Client: The target is an Imm33-like domain-containing protein from Bacteroidota, and the binder is a minibinder of 86 residues. Here are both sequences.
Target: MHNWATIQKEQQELCSRLQTDWTPIDPNAIIGFNRSLFSGTMPVNGLRHPKHGNATGWYLWTGGEIPLNDDHFFEPIHAGHLLDNYTWLFKYLGLPAGWRFQIDTSGYEDVWFDKSLRIINN
Starting binder: MSRKKDKDRPYGYLSKEVKIVQQVIFLGRVVEETGDKEAYEEFKRLQKELFELLDAGDPEAYKVLDKIKDFFDEVMEGKDLSGKIR
Which part of the target does the binder cover?

Consultant: It covers a mixed surface. Target strands supply Ile30, Ile31, Tyr59, Pro76, Arg100, Asp110 and Asp114; loops supply His49, His52, Leu68 and Asp71; a helix near the end supplies Ile120 and Asn121. The binder's helix 1 lies across the middle of this site, with Phe26 among the target's Ile30, Ile31, Gly32, Tyr59, Phe74, Glu75 and Pro76. Everything here, structures and outcomes alike, is a computer prediction; no assay stands behind it.

Client: The starting design is the first template, then. What does Glu42Tyr do, on helix 2?

Consultant: This variant is expected to be a weaker binder, so the template stays. Glu42 rests against the target's His52. Tyr42 keeps that contact and adds Pro50 and Ile120, so the local picture looks richer, not poorer. Elsewhere, binder Lys19 loses its contact with His49 and Tyr11 loses Glu65. The contacts don't clearly explain the drop.

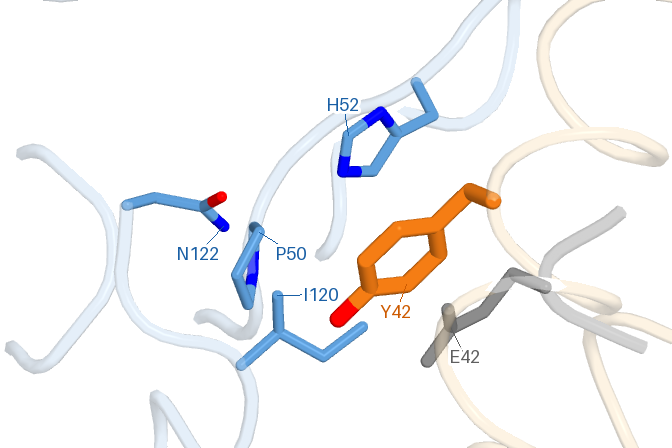
Glu42Tyr in close-up, with the old side chain gray, the new one orange and the target's Pro50, His52, Ile120 and Asn122 blue. Dashes in these pictures mark polar contacts in a single prediction; the text follows the consensus of the predictions, so the two can differ.

Client: And Arg45Glu, also on helix 2?

Consultant: Predicted affinity is much lower, and the template is unchanged. Arg45 only grazes the target's Ile120 and Asn121; Glu45 has no lasting contact with the target, and the binder settles differently. Arg9 no longer touches Asp110. The edit swaps a positive charge for a negative one, but such light contacts can't account for so large a loss.

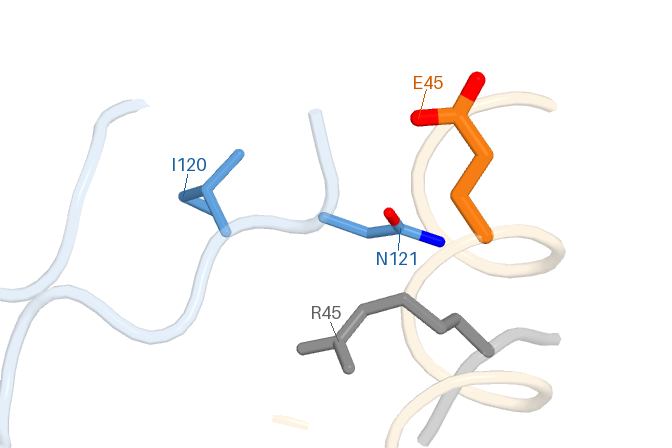
Arg45Glu in close-up, with the target's Ile120 and Asn121.

Client: Near the end of the chain, what about Ile85Tyr, in a loop?

Consultant: It is expected to bind less well, and the edit is not kept. Ile85 sits against the target's Pro76, Ile77 and His78, a largely nonpolar patch. Tyr85 makes none of those contacts. Probably the bulkier, more polar ring doesn't fit where the compact isoleucine did.

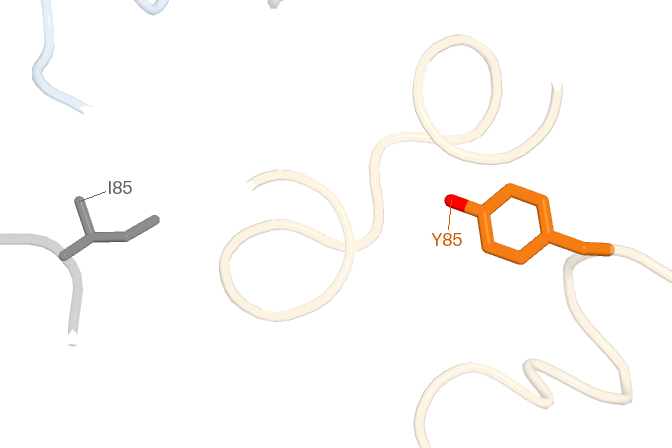
Ile85Tyr, with the old binder laid onto the new pose; no target residue is close enough to be drawn.

Client: Val30Asp, on helix 1?

Consultant: A much weaker binder is expected, and the template stands. Val30 meets the target's Ile30, one nonpolar side chain against another. With Asp30 the prediction no longer settles on a reliable placement for the binder. A likely reason is that a charged side chain is costly to bury against isoleucine.

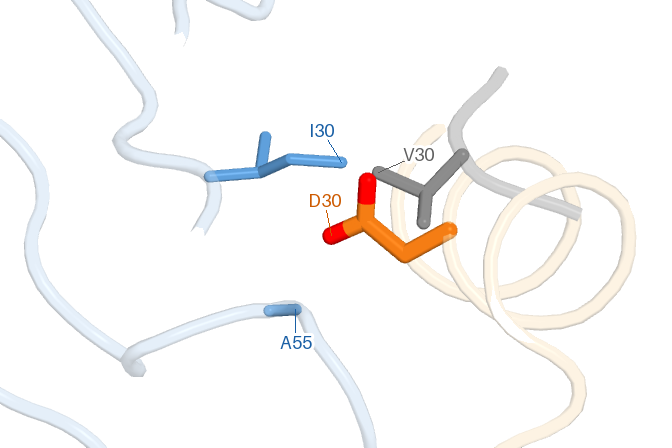
Val30Asp, with the variant laid onto the earlier design's pose, and the target's Ile30 and Ala55.

Client: Still on helix 1, how does Gln23Glu fare?

Consultant: Badly: predicted affinity falls by a large margin, and Gln23 remains in the template. Gln23 lies against the target's His49 and Tyr59. Once it becomes Glu23, no dependable placement emerges. The two side chains are nearly the same size, so the added negative charge is the likeliest culprit.

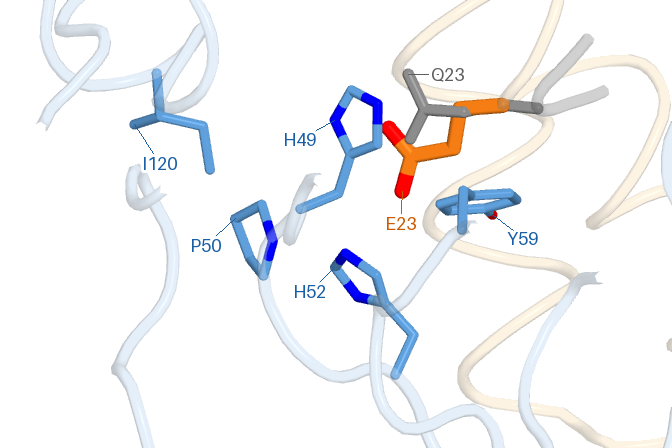
Gln23Glu in close-up, with the target's His49, Pro50, His52, Tyr59 and Ile120.

Client: Position 45 again, this time Arg45Val?

Consultant: This too is predicted to be a much weaker binder, and Arg45 stays. The arginine's slight contact with the target's Ile120 and Asn121 gives way to a model with no trustworthy placement. Valine and glutamate both remove a long, positive side chain, which may matter, though the contacts don't show how.

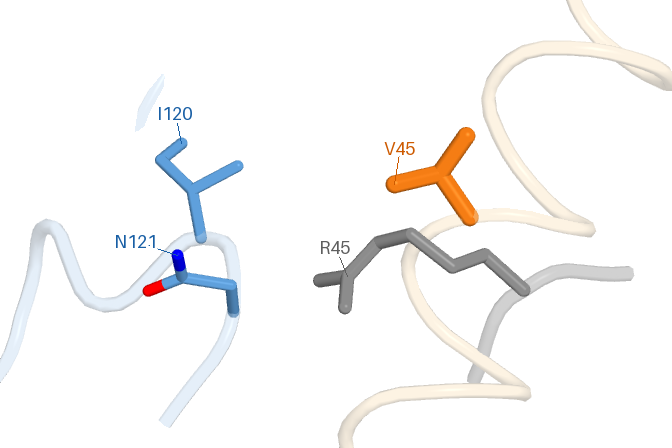
Arg45Val in close-up, with the target's Ile120 and Asn121.

Client: Glu60Leu, on helix 3?

Consultant: Predicted affinity is essentially unchanged, and the template keeps Glu60. Both glutamate and leucine touch the target's Leu68. Leucine might seem the better partner for another leucine, but here the exchange brings no predicted benefit.

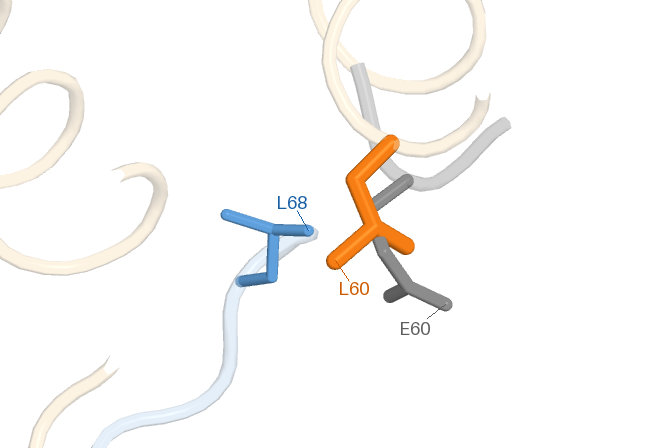
Glu60Leu in close-up, with the target's Leu68.

Client: Back on helix 1, Gln23Asp?

Consultant: It is expected to be a far weaker binder, so Gln23 stays. Asp23 still reaches the target's His49 and Tyr59, and even gains hydrogen bonds to Tyr59, one from its side chain and one from its backbone. Yet the binder shifts, and Arg9 loses Asp110. As with glutamate, a negative charge seems poorly suited here, whatever bonds it forms.

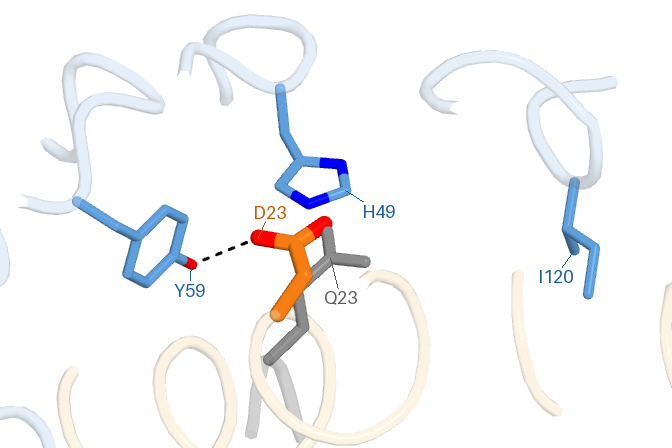
Gln23Asp in close-up, with the target's His49, Tyr59 and Ile120.

Client: Gly28Arg, on the same helix?

Consultant: This variant is predicted to be a stronger binder and becomes the new template. Gly28 has no lasting contact with the target, whereas Arg28 forms a salt bridge with the target's Asp71. That pairing of opposite charges is the likely source of the gain. Binder Lys19 also picks up a salt bridge, with Asp114, while Val21 loses Leu68.

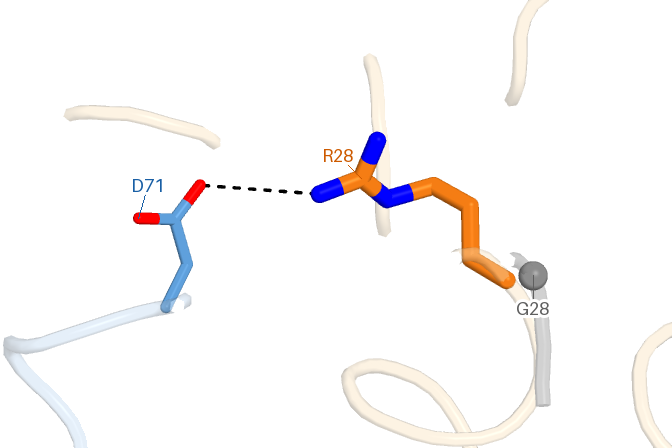
Gly28Arg in close-up, with the target's Asp71.

Client: With Arg28 in the template, what does Gln23Met do?

Consultant: Predicted affinity is higher again, and Met23 is carried forward alongside Arg28. In this template Gln23 touches the target's His49 and hydrogen-bonds to it. Met23 gives up that bond but lies against both His49 and Tyr59. Presumably a flexible, nonpolar side chain suits these two rings better than a polar one.

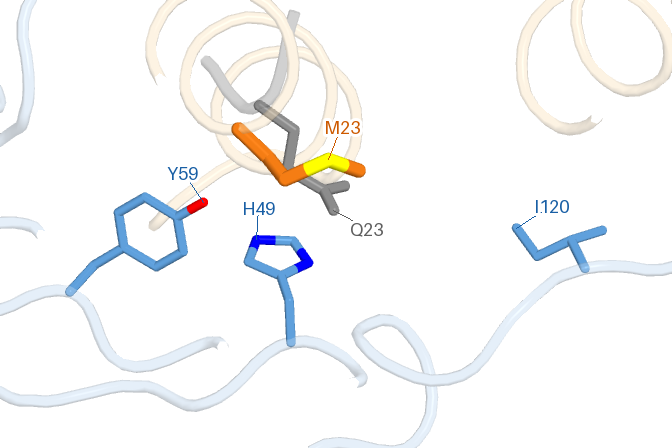
Gln23Met in close-up, with the target's His49, Tyr59 and Ile120.

Client: Glu17Met, near the start of helix 1?

Consultant: A much weaker binder is expected, and Glu17 is retained. Glu17 touches the target's Leu68; Met17 makes no lasting contact, and the binder moves. Leu14 also loses Trp61 and Ile66. Since methionine is the less polar of the two, its failure to hold on to a leucine isn't something the contacts explain.

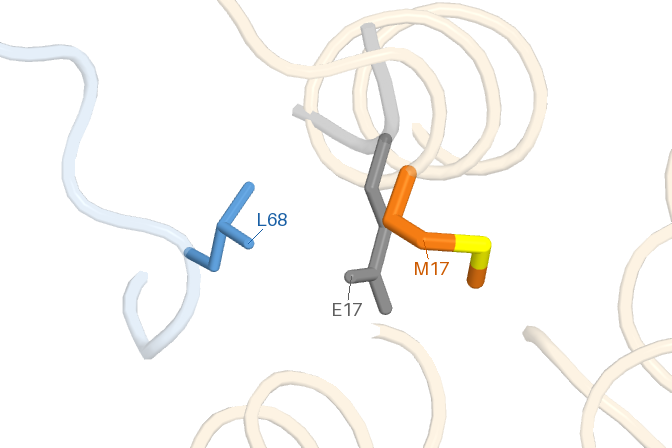
Glu17Met in close-up, with the target's Leu68.

Client: Lys19Gln, two residues further along?

Consultant: It is predicted to bind less well, and Lys19 stays. Lys19 forms a salt bridge with the target's Asp114, hydrogen-bonds to Ser116, and its backbone bonds to His49. Gln19 keeps the Ser116 bond but loses the other two. Being neutral, glutamine can't form a salt bridge with Asp114, which probably accounts for some of the loss.

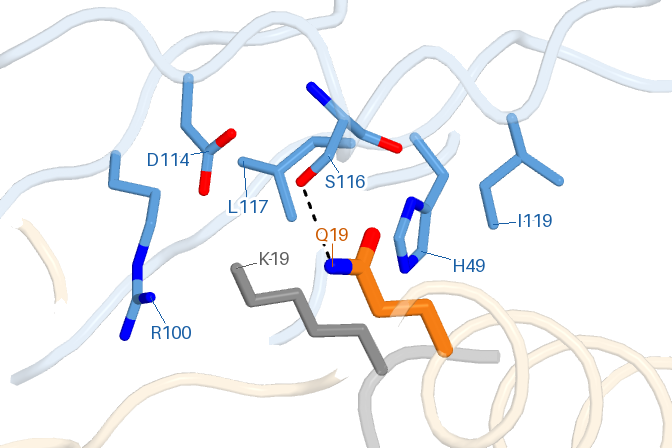
Lys19Gln in close-up, with the target's His49, Arg100, Asp114, Ser116, Leu117 and Ile119.

Client: Tyr13Trp, in the loop before helix 1?

Consultant: This one is expected to be a stronger binder, and Trp13 joins Arg28 and Met23 in the template. Neither the tyrosine nor the tryptophan has a lasting contact with the target, so the interface offers no explanation.

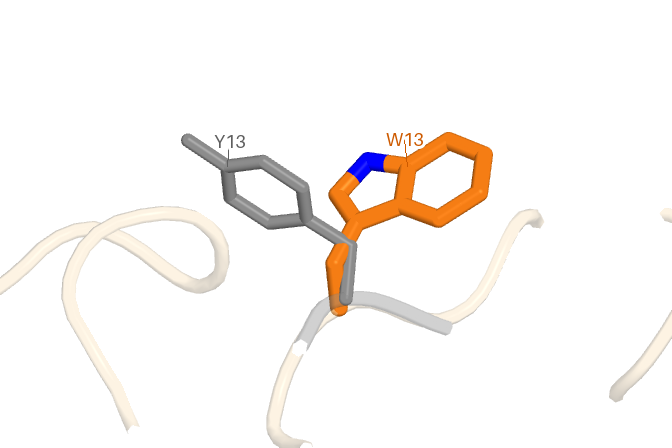
Tyr13Trp in close-up; no target residue is close enough to be drawn.

Client: What if position 23 is reversed, with Met23Gln?

Consultant: Predicted affinity drops sharply, and Met23 stays. Gln23 regains a hydrogen bond to the target's His49 and still touches His49 and Tyr59, but the binder shifts and contacts along helix 1 disappear: Lys16 with Ile120, Glu17 with Leu68, Val18 with Ile66. The nonpolar side chain again looks the better match, even at the cost of a hydrogen bond.

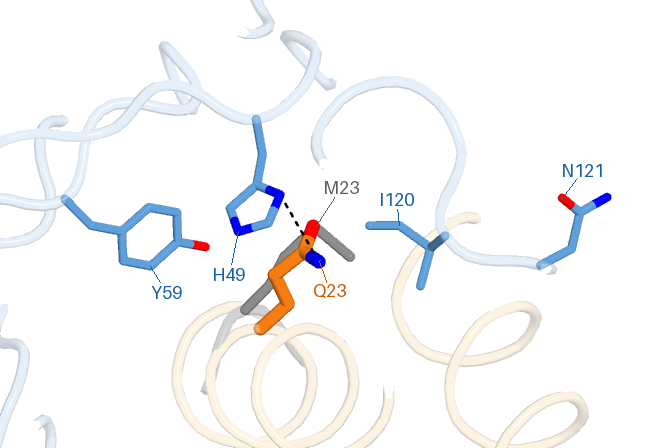
Met23Gln in close-up, with the target's His49, Tyr59, Ile120 and Asn121.

Client: Phe26Leu, in the middle of helix 1?

Consultant: The variant is expected to be a far weaker binder, and Phe26 is kept. Leu26 still meets the target's Gly32, Tyr59, Phe74, Glu75 and Pro76, but no longer Ile30 or Ile31. Leucine is smaller and lacks the aromatic ring, so it likely fills this pocket less well.

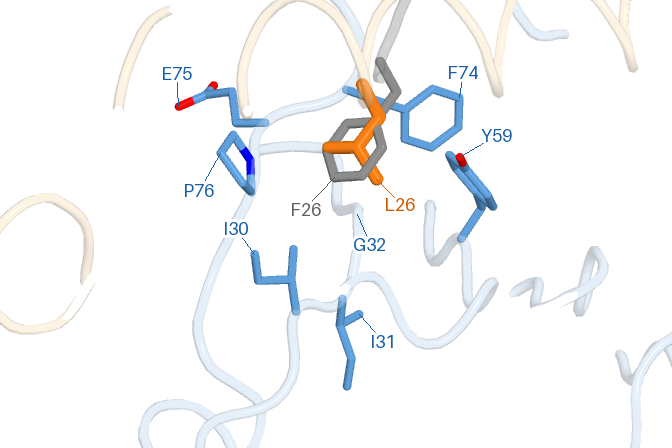
Phe26Leu in close-up, with the target's Ile30, Ile31, Gly32, Tyr59, Phe74, Glu75 and Pro76.

Client: Ser82His, in the loop near the end of the chain?

Consultant: Much lower affinity is predicted, and Ser82 stays. The serine has only a fleeting contact with the target's His78, and with His82 the model can't place the binder reliably. Histidine is much bulkier, but so faint a contact doesn't explain the size of the loss.

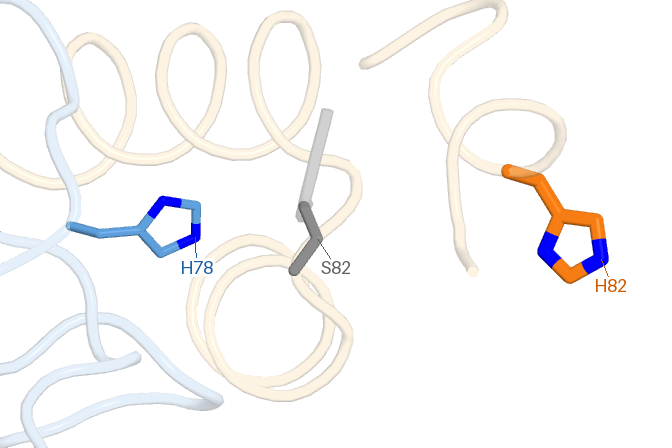
Ser82His, with the variant laid onto the earlier design's pose, and the target's His78.

Client: Lys79Tyr, in the same loop?

Consultant: It is predicted to be a weaker binder, so the template keeps Lys79. Neither side chain has a lasting contact with the target. Binder Lys4 even gains a salt bridge with Asp110, so the contacts give no reason for the decline.

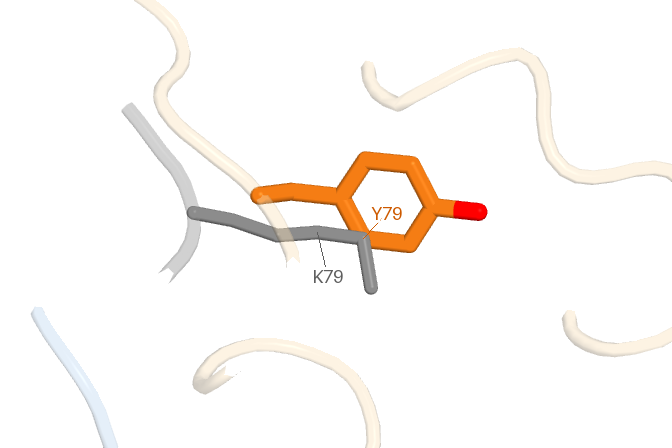
Lys79Tyr in close-up; no target residue is close enough to be drawn.

Client: Gly12Lys, in the loop before helix 1?

Consultant: A far weaker binder is expected, and Gly12 remains. Its backbone hydrogen-bonds to the target's Arg100. With Lys12 there is no reliable placement. A plausible reason is that lysine brings bulk and a positive charge close to an arginine that is itself positive.

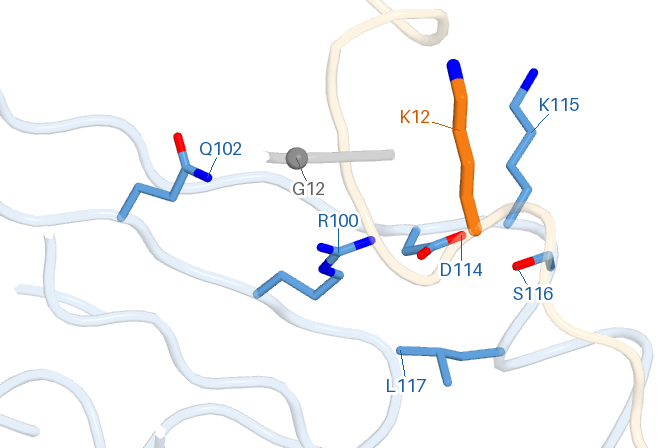
Gly12Lys, with the variant laid onto the earlier design's pose, and the target's Arg100, Gln102, Asp114, Lys115, Ser116 and Leu117.

Client: And Lys69Tyr, on helix 3?

Consultant: Predicted affinity is lower, and Lys69 stays. Lys69 touches the target's His52 and hydrogen-bonds to Asn121. Tyr69 keeps His52 but not the bond, and on helix 1 both Lys16 and Ile20 lose Ile120. Losing the polar link to Asn121 may be part of the reason.

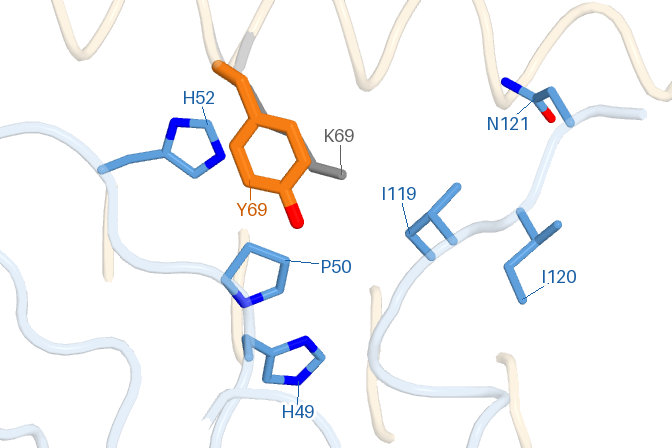
Lys69Tyr in close-up, with the target's His49, Pro50, His52, Ile119, Ile120 and Asn121.

Client: Where does that leave the best design?

Consultant: It is the template carrying Gly28Arg + Gln23Met + Tyr13Trp, and it is predicted to be a far stronger binder than the starting design.
Final binder: MSRKKDKDRPYGWLSKEVKIVQMVIFLRRVVEETGDKEAYEEFKRLQKELFELLDAGDPEAYKVLDKIKDFFDEVMEGKDLSGKIR

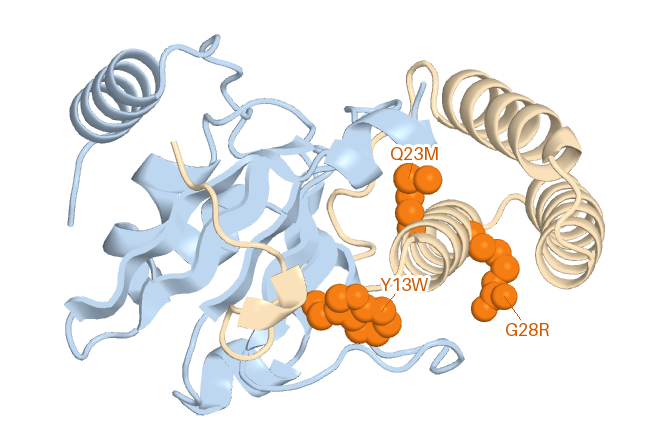
The whole final complex, with the target pale blue, the binder pale orange and the side chains that differ from the start shown as orange spheres.

Client: What does this target want from a binder, then?

Consultant: The predictions favor a helix 1 that is nonpolar at its center and charged where the target offers a partner. Position 26 wants the full aromatic bulk of phenylalanine among Ile30, Ile31, Tyr59 and Pro76; leucine falls short. Position 30 wants a nonpolar side chain against Ile30, not aspartate. Position 23, facing His49 and Tyr59, does best with methionine. Glutamine is weaker, and glutamate and aspartate each cost the glutamine version dearly.

Around that center, positive charge pays where it meets the target's acids: arginine at 28 with Asp71, lysine at 19 with Asp114. Lysine at 69, bonded to Asn121, is favored over tyrosine. At the edges, position 12 wants glycine beside Arg100, and position 85 a compact, nonpolar isoleucine against Pro76 and Ile77, not tyrosine.

Some preferences come without a clear reason. Arginine at 45, glutamate at 17 and 42, serine at 82 and lysine at 79 all outdo the replacements tried, and tryptophan at 13 helps without touching the target. Position 60 tolerates glutamate or leucine equally.

What to avoid, on these predictions, is acid against the nonpolar center, and trusting an added contact or hydrogen bond by itself: Glu42Tyr, Gln23Asp and Met23Gln all gain some and are still expected to bind less well.